Designing a minibinder against a Moraxella lincolnii lysozyme inhibitor domain

A lone histidine lies beside two isoleucines on the strands that form this binding site, with charged and polar side chains around them. The target is the C-type lysozyme inhibitor domain-containing protein of Moraxella lincolnii, possibly just one domain of it. All structures and binding effects here come from computation, not from measurement.

Target sequence: MKNLTKLIIATPAVALLAACATTPPVATTVGQIESFTCENDANVNAQYATNGDWANLTITMPELGLDNQAVTLKNAVTASGMRFVNDTNPNSTYEWHTKGDIGILSIVATDGNEYSVSCQK

Starting binder, 69 residues: SRSRFSRKTFKKFKKKKKELKKRLKKAGGAAAARIAKELRQFEELLEDIYAARSGSRSRSLRRRSRSRS

Predicted complex (target, then binder):
Amino acid sequence: MKNLTKLIIATPAVALLAACATTPPVATTVGQIESFTCENDANVNAQYATNGDWANLTITMPELGLDNQAVTLKNAVTASGMRFVNDTNPNSTYEWHTKGDIGILSIVATDGNEYSVSCQK
Amino acid sequence: SRSRFSRKTFKKFKKKKKELKKRLKKAGGAAAARIAKELRQFEELLEDIYAARSGSRSRSLRRRSRSRS
């Protein structure tokens, strides 16, 4: 009964051109991009180093005005699952906890407030 | 570094956990299986975040670099 109305994800051509030209050869140093849908119309695309040392996130988060904002986070200590942190900017901190098909993104923004969303693949 | 999740954030996610439990009790079939999986992963993730944050609890962290003698 559901209508498939979101067929319009169809502007792929241009992005492909850029990707084809610069891919490092060989070393599969990163995993596949994993797409998460989050609360408050946010989303996270995550790509992890295969050795687990870092994650590249592309964050869309309307609450903070982020639109495909790229951030690289480093692995950090956690009991289980995976935790990644970027605190290199003195005015903001990004934290990504993930386990299985879910994640939690937390950002302390430049205003000092914490913004957190839960996410699912 | 240490987890930064605030107490407000933990409360928010505990409420989400309770909501998922209610939905699971009402669900059947494939929806129940999906909600149960989500709930289990969410509970494990919250426990993991709590453990990372509790690094500031008073465990005997004095790990001791008392290295004298």

The binder meets the site with an N-terminal loop and two helices. Mutations are always in the binder, and the residues they touch are the target's. Each round is built on and compared with the current lead, initially the starting design.

1. What follows from Ser3→Lys and Leu46→Trp? Loop residue Ser3 hydrogen-bonds to Glu95, while Leu46 in helix 2 grazes Ile104. The pair is predicted to be harmful and is dropped. The variant has no reliable pose, so neither its new contacts nor the mutation responsible can be identified.

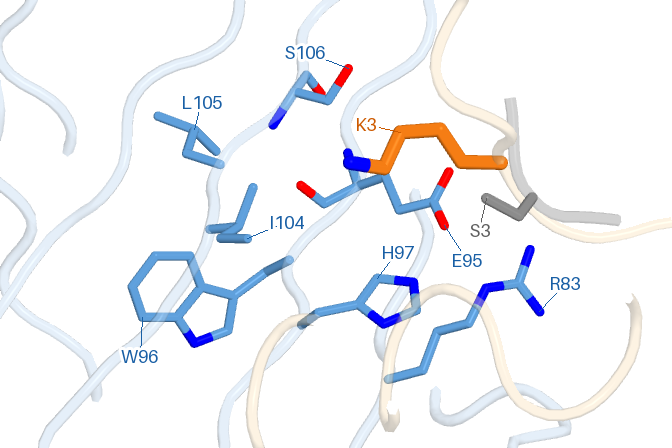
Ser3→Lys overlaid on the earlier pose near target Arg83 and Glu95, with the old side chain gray, the new one orange and target residues blue. The close-ups each come from a single predicted structure, whose polar contacts are dashed; the text follows the consensus of the predictions, so the two can differ.

2. How does helix 2 respond to Glu38→Ile and Leu45→Pro? Glu38 brushes Gln120, and Leu45 nestles against His97, Thr98, Lys99, Ile102, Gly103 and Ile104. This variant is predicted to bind far more weakly. Its placement is uncertain, but proline plausibly both distorts the helix and empties the leucine's niche.

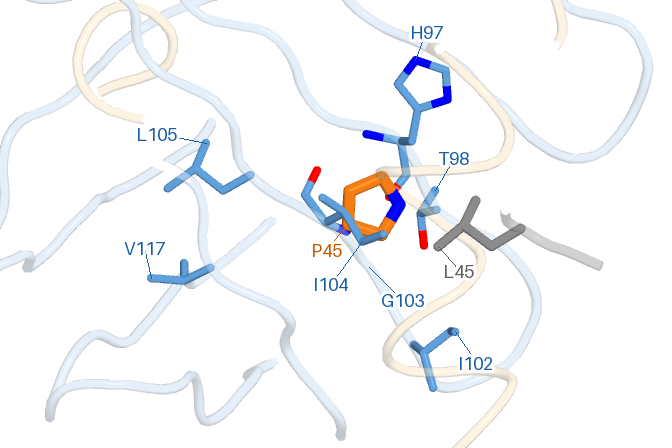
Leu45→Pro overlaid on the earlier pose, with target His97, Ile102 and Ile104.

3. What do Ser3→Glu and Phe5→Ile do in the loop? Ser3 bonds to Glu95, and Phe5 rests on Glu95, Ile104 and Ser106. The pair is predicted to be harmless, and the lead stands. Glu3 finds no lasting partner and Ile5 only skims Glu114. New packing by binder Thr9 and Phe42 may compensate.

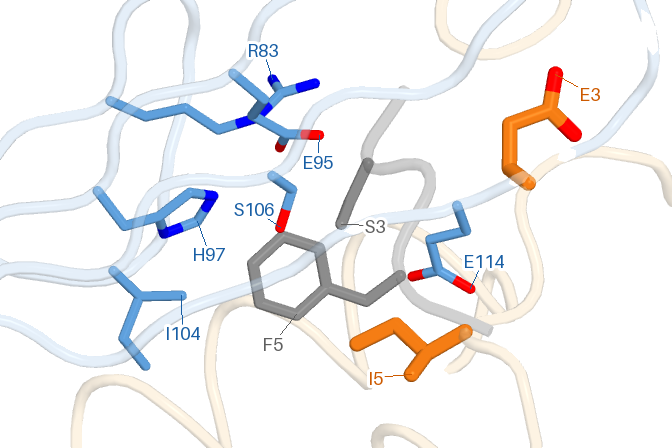
Phe5→Ile and Ser3→Glu near target Glu95, Ile104 and Glu114.

4. What about Arg4→Lys with Gln41→Gly? Loop residue Arg4 lies against Thr93 and Val108 and makes a backbone hydrogen bond to Glu95. Gln41 in helix 2 bonds to the Asp101 backbone and touches Ile102. Predicted binding hardly changes, so the lead stays. Lys4 sits near the like-charged Arg83 and Gly41 has no stable contact, suggesting that the original contacts contribute little.

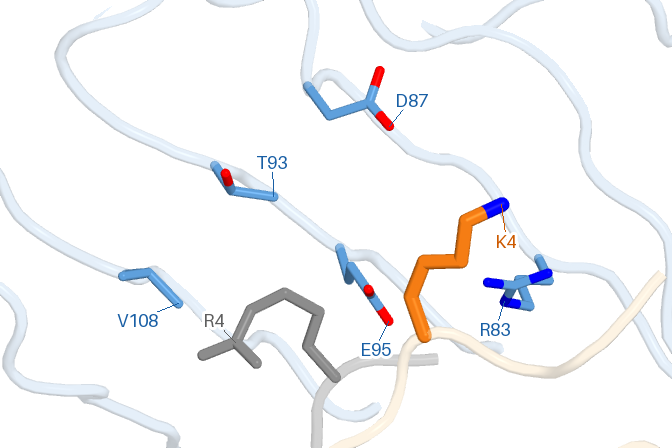
Arg4→Lys with target Arg83, Thr93, Glu95 and Val108.

5. How does Gln41→Glu fare alone? It puts a negative charge on the side chain that meets Ile102 and the Asp101 backbone. The variant is predicted to bind far more tightly and becomes the current lead. Glu41 keeps the backbone bond, binder Phe5 and Thr9 settle against Ser116, and binder Asp48 loses its bond to Thr78. These shifts do not clearly explain so large a gain, though attraction to the target's nearby Lys99 may contribute.

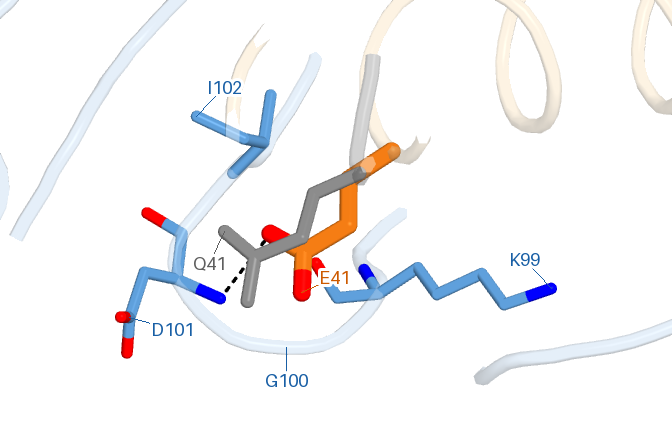
Gln41→Glu beside target Lys99, Asp101 and Ile102.

6. What happens with Glu41→Ile, at the position that hydrogen-bonds to the Asp101 backbone? The mutation is predicted to be harmful, and Glu41 stays. Isoleucine packs against Lys99 and Ile102 but offers neither a side-chain hydrogen bond nor a charge. Nonpolar contact appears to be a poor substitute for a carboxylate here.

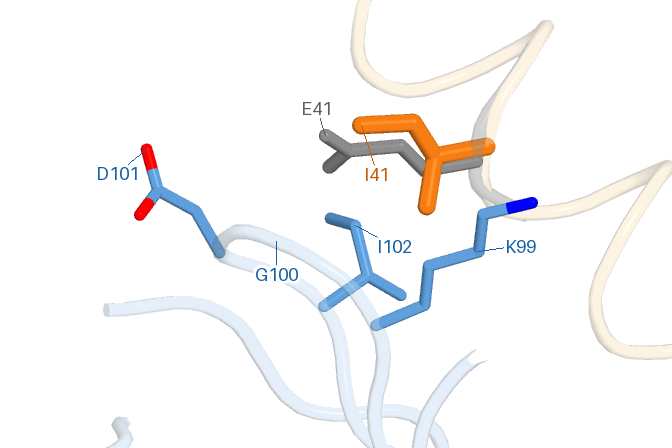
Glu41→Ile beside target Lys99, Asp101 and Ile102.

7. Where do Arg4→Tyr and Glu44→Asp take the design? In the current lead Arg4 has no persistent contact, while Glu44 in helix 2 leans on Lys99 and forms a salt bridge with it. Together they are predicted to be helpful, and both are carried forward. Tyr4 also stays clear of the target, and the shorter Asp44 preserves the packing and the bridge. The contacts leave the gain unexplained.

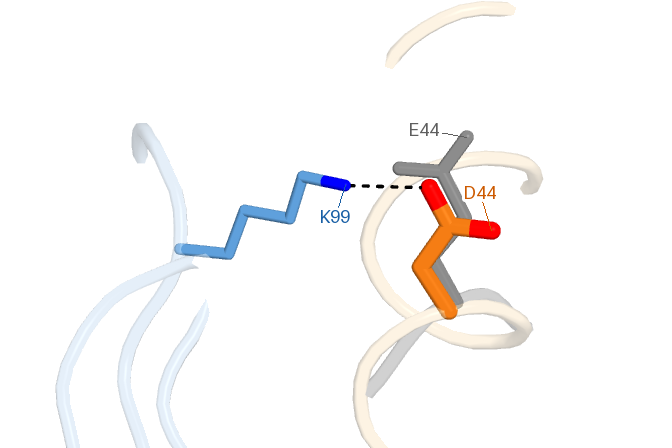
Glu44→Asp with target Lys99.

8. What is the effect of Lys12→Tyr and Ile49→His? Lys12 in helix 1 forms a salt bridge with the target's Glu39 and bonds to the Ser116 backbone. Ile49 in helix 2 covers His97 and Ile104. The variant is predicted to bind much more weakly and is discarded. Tyr12 hydrogen-bonds to Glu39 and His49 to Glu95, while binder Lys16 takes up a bridge to Glu39. These polar contacts apparently fail to replace the original anchoring and nonpolar packing.

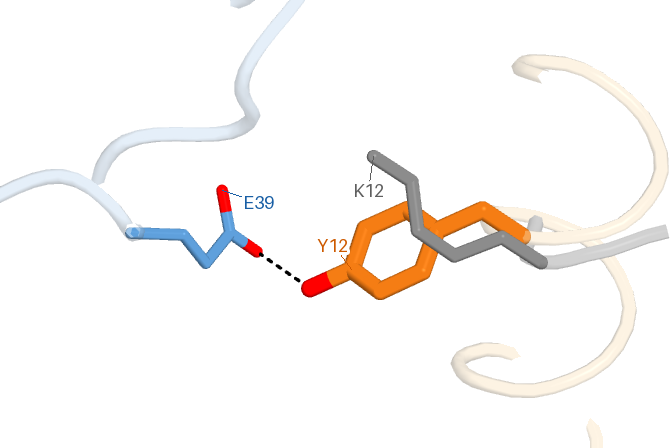
Lys12→Tyr at target Glu39, with the old binder overlaid on the new pose.

9. How do Phe42→Met and Leu45→Met compare with the lead? On helix 2, Phe42 presses on Ile104 and Ser118, and Leu45 fills its niche between His97 and Ile104. The pair is predicted to be very harmful. Met45 reaches the same residues as leucine, but Met42 only grazes Ile102 and Ser118. Lost aromatic packing or greater flexibility could be responsible, since touching the same neighbors need not mean fitting them equally well.

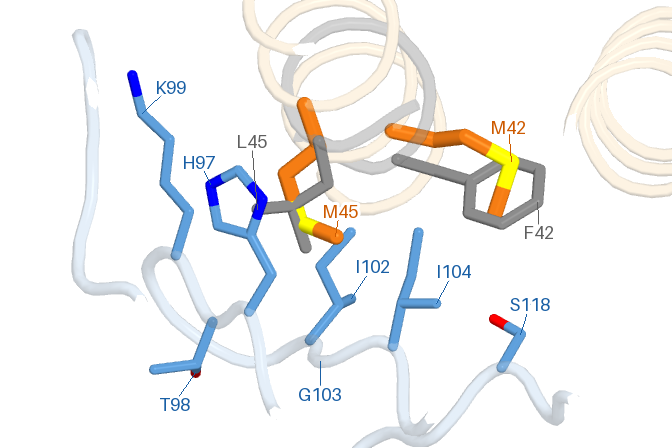
Leu45→Met and Phe42→Met with target His97, Ile102, Ile104 and Ser118.

10. What comes of Lys12→Ile with Leu45→Phe? Lys12 holds Glu39 and the Ser116 backbone, and Leu45 lies over the strands around Gly103. Binding is predicted to be far weaker, so the lead is unchanged. No dependable pose emerges. Isoleucine cannot form the salt bridge and phenylalanine may crowd the niche, but their effects cannot be separated.

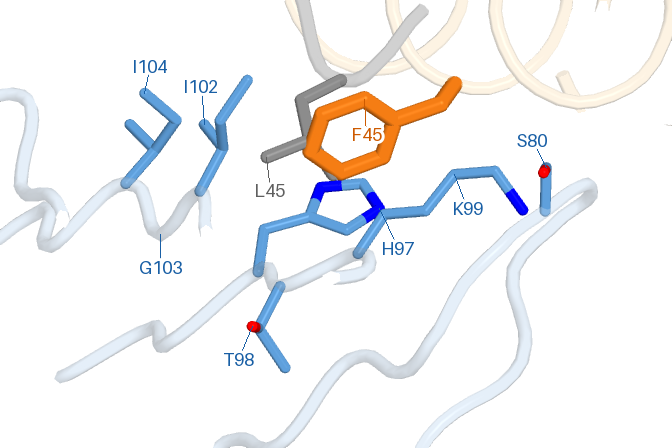
Leu45→Phe among target His97, Lys99, Ile102 and Ile104.

11. What do Phe13→Ser and Ile49→Thr bring? Phe13 in helix 1 spans Ile104, Ser116, Val117 and Ser118, while Ile49 sits on His97 and Ile104. These mutations are predicted to be strongly harmful. Ser13 just reaches Ile104, and Thr49 makes only glancing contact with His97. The smaller, polar side chains probably leave the nonpolar center of the site poorly covered.

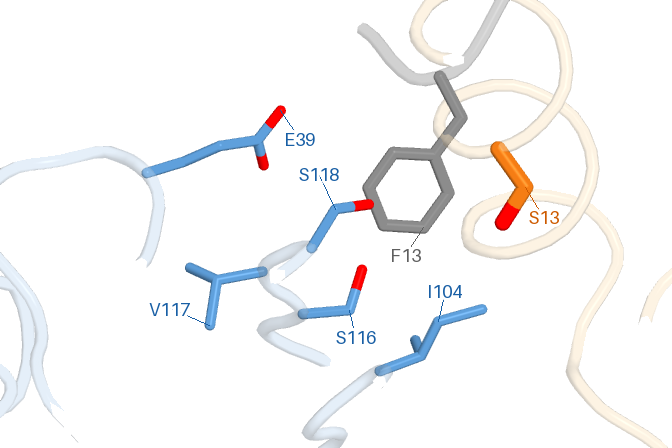
Phe13→Ser with target Ile104, Ser116, Val117 and Ser118.

12. How do Lys16→Ile and Ala52→His perform? Lys16 in helix 1 rests on Ser118, and Ala52 in helix 2 has no regular partner. The variant is predicted to bind more weakly and is set aside. Ile16 lies against Glu39, and His52 packs and hydrogen-bonds with Arg83, but binder Thr9 loses its bond to Glu114. Exchanging a positive charge for a nonpolar group beside the acidic Glu39 may be part of the cost.

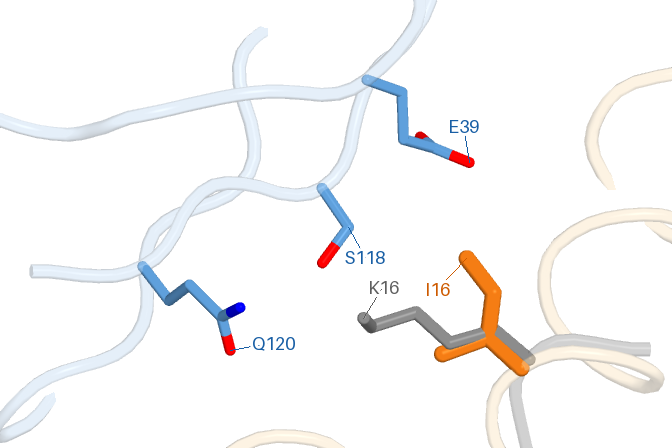
Lys16→Ile near target Glu39, Ser118 and Gln120.

13. What results from Lys16→Arg and Leu46→Val? Lys16 touches Ser118, and Leu46 now packs against Ile104. The combination is predicted to be harmful. Arg16 adds hydrogen bonds to Ser118 and Gln120, whereas Val46 scarcely reaches Ile104. Valine's shorter reach and lower helix propensity may outweigh those bonds, although arginine is not tested alone.

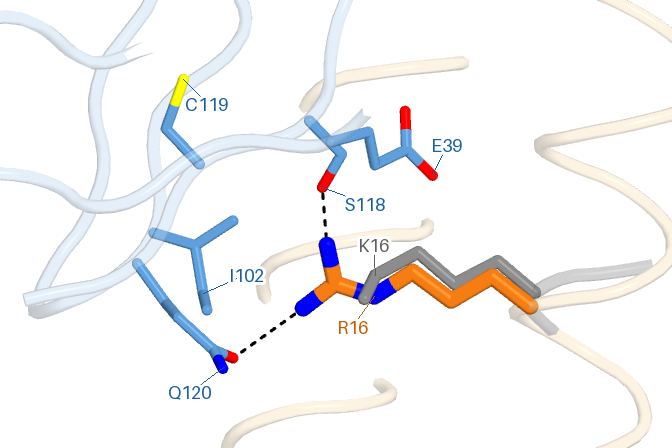
Lys16→Arg with target Glu39, Ser118 and Gln120.

14. How does the interface take Glu38→Asn and Asp48→Ala? Glu38 lies on Ile102, while Asp48, also in helix 2, touches Ala79 and hydrogen-bonds to Ser80. This design is predicted to bind more tightly and becomes the current lead. Asn38 stays on Ile102, binder Phe42 gains contact there, and Ala48 packs against Ser80. Alanine favors helices, and shedding charges may lower the cost of removing water from the interface, but neither mutation can be credited alone.

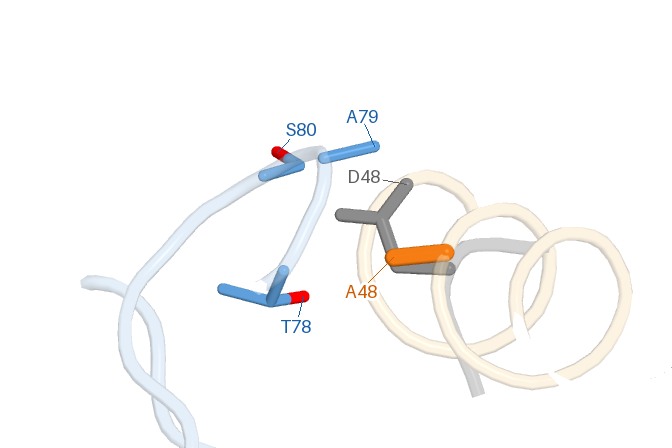
Asp48→Ala beside target Thr78, Ala79 and Ser80.

15. What about Arg2→Pro and Thr9→Asp? Loop residue Arg2 has no stable contact at this point, and Thr9 in helix 1 bonds to Glu114 and packs on Ser116. The pair is predicted to be harmful. Pro2 stays off the target, Asp9 bonds to Ser116, and binder Ser6 loses its bonds to Glu114. Repulsion between Asp9 and Glu114 could explain that local rearrangement, though not necessarily the outcome.

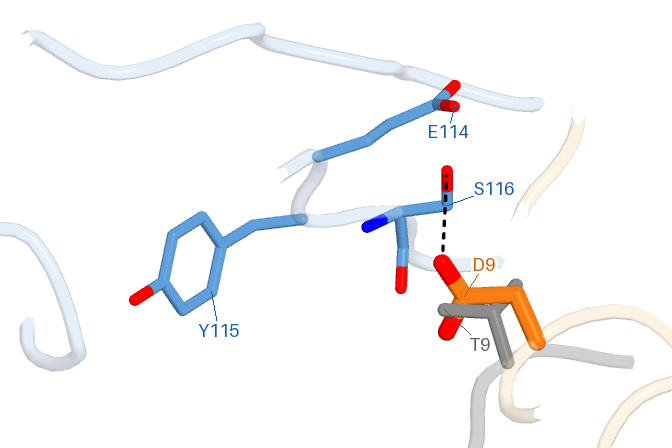
Thr9→Asp near target Glu114, Tyr115 and Ser116.

16. What follows from Asp44→Glu and Ile49→Trp? Asp44 pairs with Lys99, and Ile49 covers His97 and Ile104. Weaker binding is predicted, and the lead stands. Glu44 keeps the salt bridge, and Trp49 retains the packing while bonding to Ser106. However, binder Phe5 shifts and Ser6 releases Glu114, so the large ring may displace the loop. Reversing a mutation from round 7 may also matter.

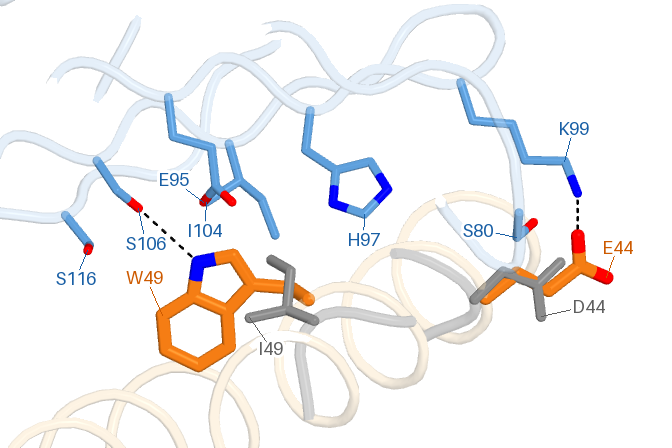
Ile49→Trp and Asp44→Glu with target His97, Lys99, Ile104 and Ser106.

17. What do Phe5→Val and Arg68→Gln change? Phe5 rests on Ser116, while Arg68 in the C-terminal loop has no lasting contact. They are predicted to be harmless, without displacing the lead. Val5 brushes Glu95, Ser106 and Glu114, and Gln68 remains free. Binder Leu45 and Leu46 lose contact with Ile104, perhaps offset by renewed loop bonds to Arg83 and Glu95. As in round 3, the ring at position 5 seems dispensable.

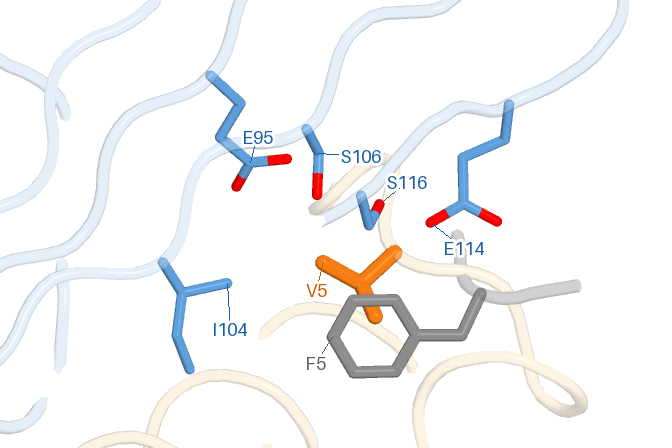
Phe5→Val near target Glu95, Ser106, Glu114 and Ser116.

18. What does Arg68→Gln do by itself, at a position that does not engage the target? It is predicted to be neutral and is not kept. Glutamine makes no stable contact either, consistent with a tail that lies outside the interface.

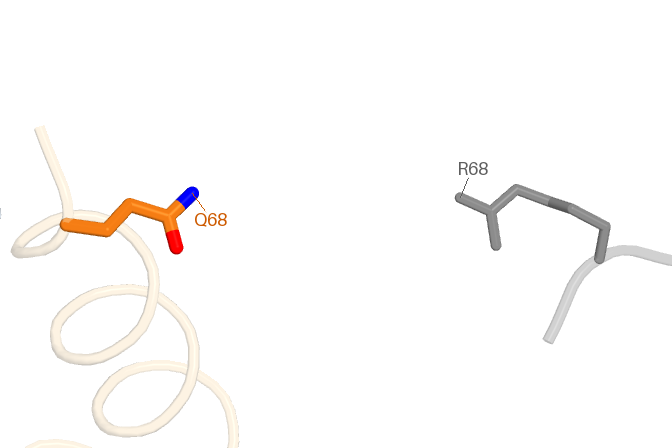
Arg68→Gln, with the old binder overlaid on the new pose and no target residue close enough to draw.

19. How does Thr9→Asp fare alongside Ala52→Leu? Thr9 contacts Glu114 and Ser116, while Ala52 has no steady partner. Predicted binding is about the same, and the lead remains. Asp9 packs on Ser116 and Leu52 on Arg83. Binder Ser6 again lets go of Glu114, and binder Arg53 bridges to it, as in round 15. Either Leu52 offsets a cost of Asp9, or Pro2 accounts for the earlier loss.

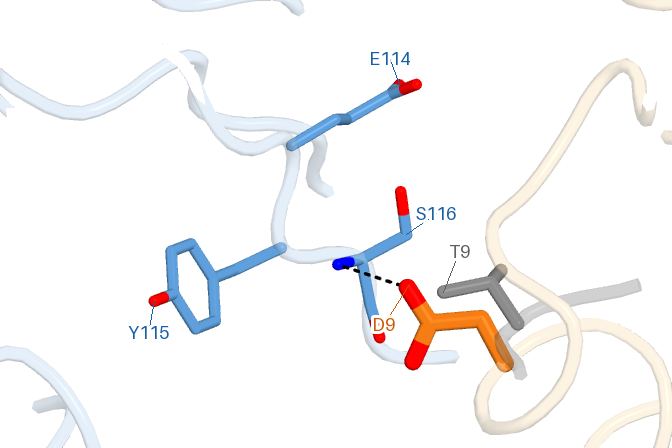
Thr9→Asp with target Glu114, Tyr115 and Ser116.

The best design overall comes from round 14 and carries Arg4→Tyr, Glu38→Asn, Gln41→Glu, Glu44→Asp and Asp48→Ala. It is predicted to bind far more tightly than the start, with a confidently modelled interface.

Final binder: SRSYFSRKTFKKFKKKKKELKKRLKKAGGAAAARIAKNLREFEDLLEAIYAARSGSRSRSLRRRSRSRS

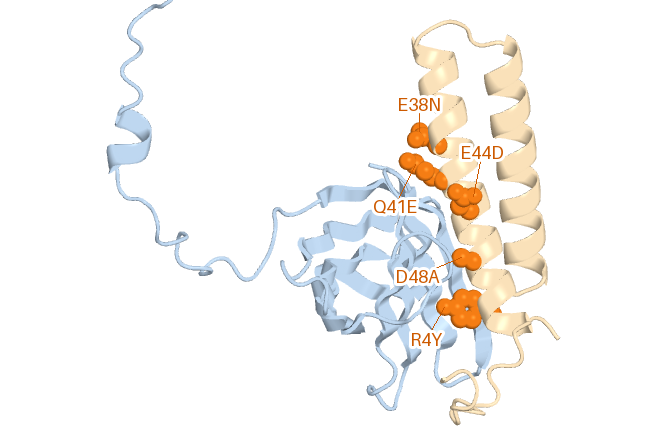
The final complex, with the target pale blue, the binder pale orange and the side chains that differ from the start as orange spheres.

The predictions favor well-fitted nonpolar cover over the target's His97, Ile102 and Ile104, supplied by binder Phe13, Phe42, Leu45, Leu46 and Ile49. Every variant altering one of these fares worse, though each carries two mutations, so individual contributions remain inferred.

Around that center, the predictions favor specific polar partners. Glutamate at binder position 41, by the target's Lys99 and Asp101 backbone, is the one gain traced to a single mutation. The favored design also has Asp44 against Lys99, Lys12 against Glu39, Lys16 on Ser118, and the hydroxyls of Ser6 and Thr9 near Glu114. Uncharged residues at binder positions 38 and 48 are favored as a pair, while positions 5 and 68 appear tolerant.

The predictions argue against proline within helix 2, isoleucine at position 41, removing the charge at position 12, and shrinking or enlarging the central side chains, even when the replacement brings a new hydrogen bond.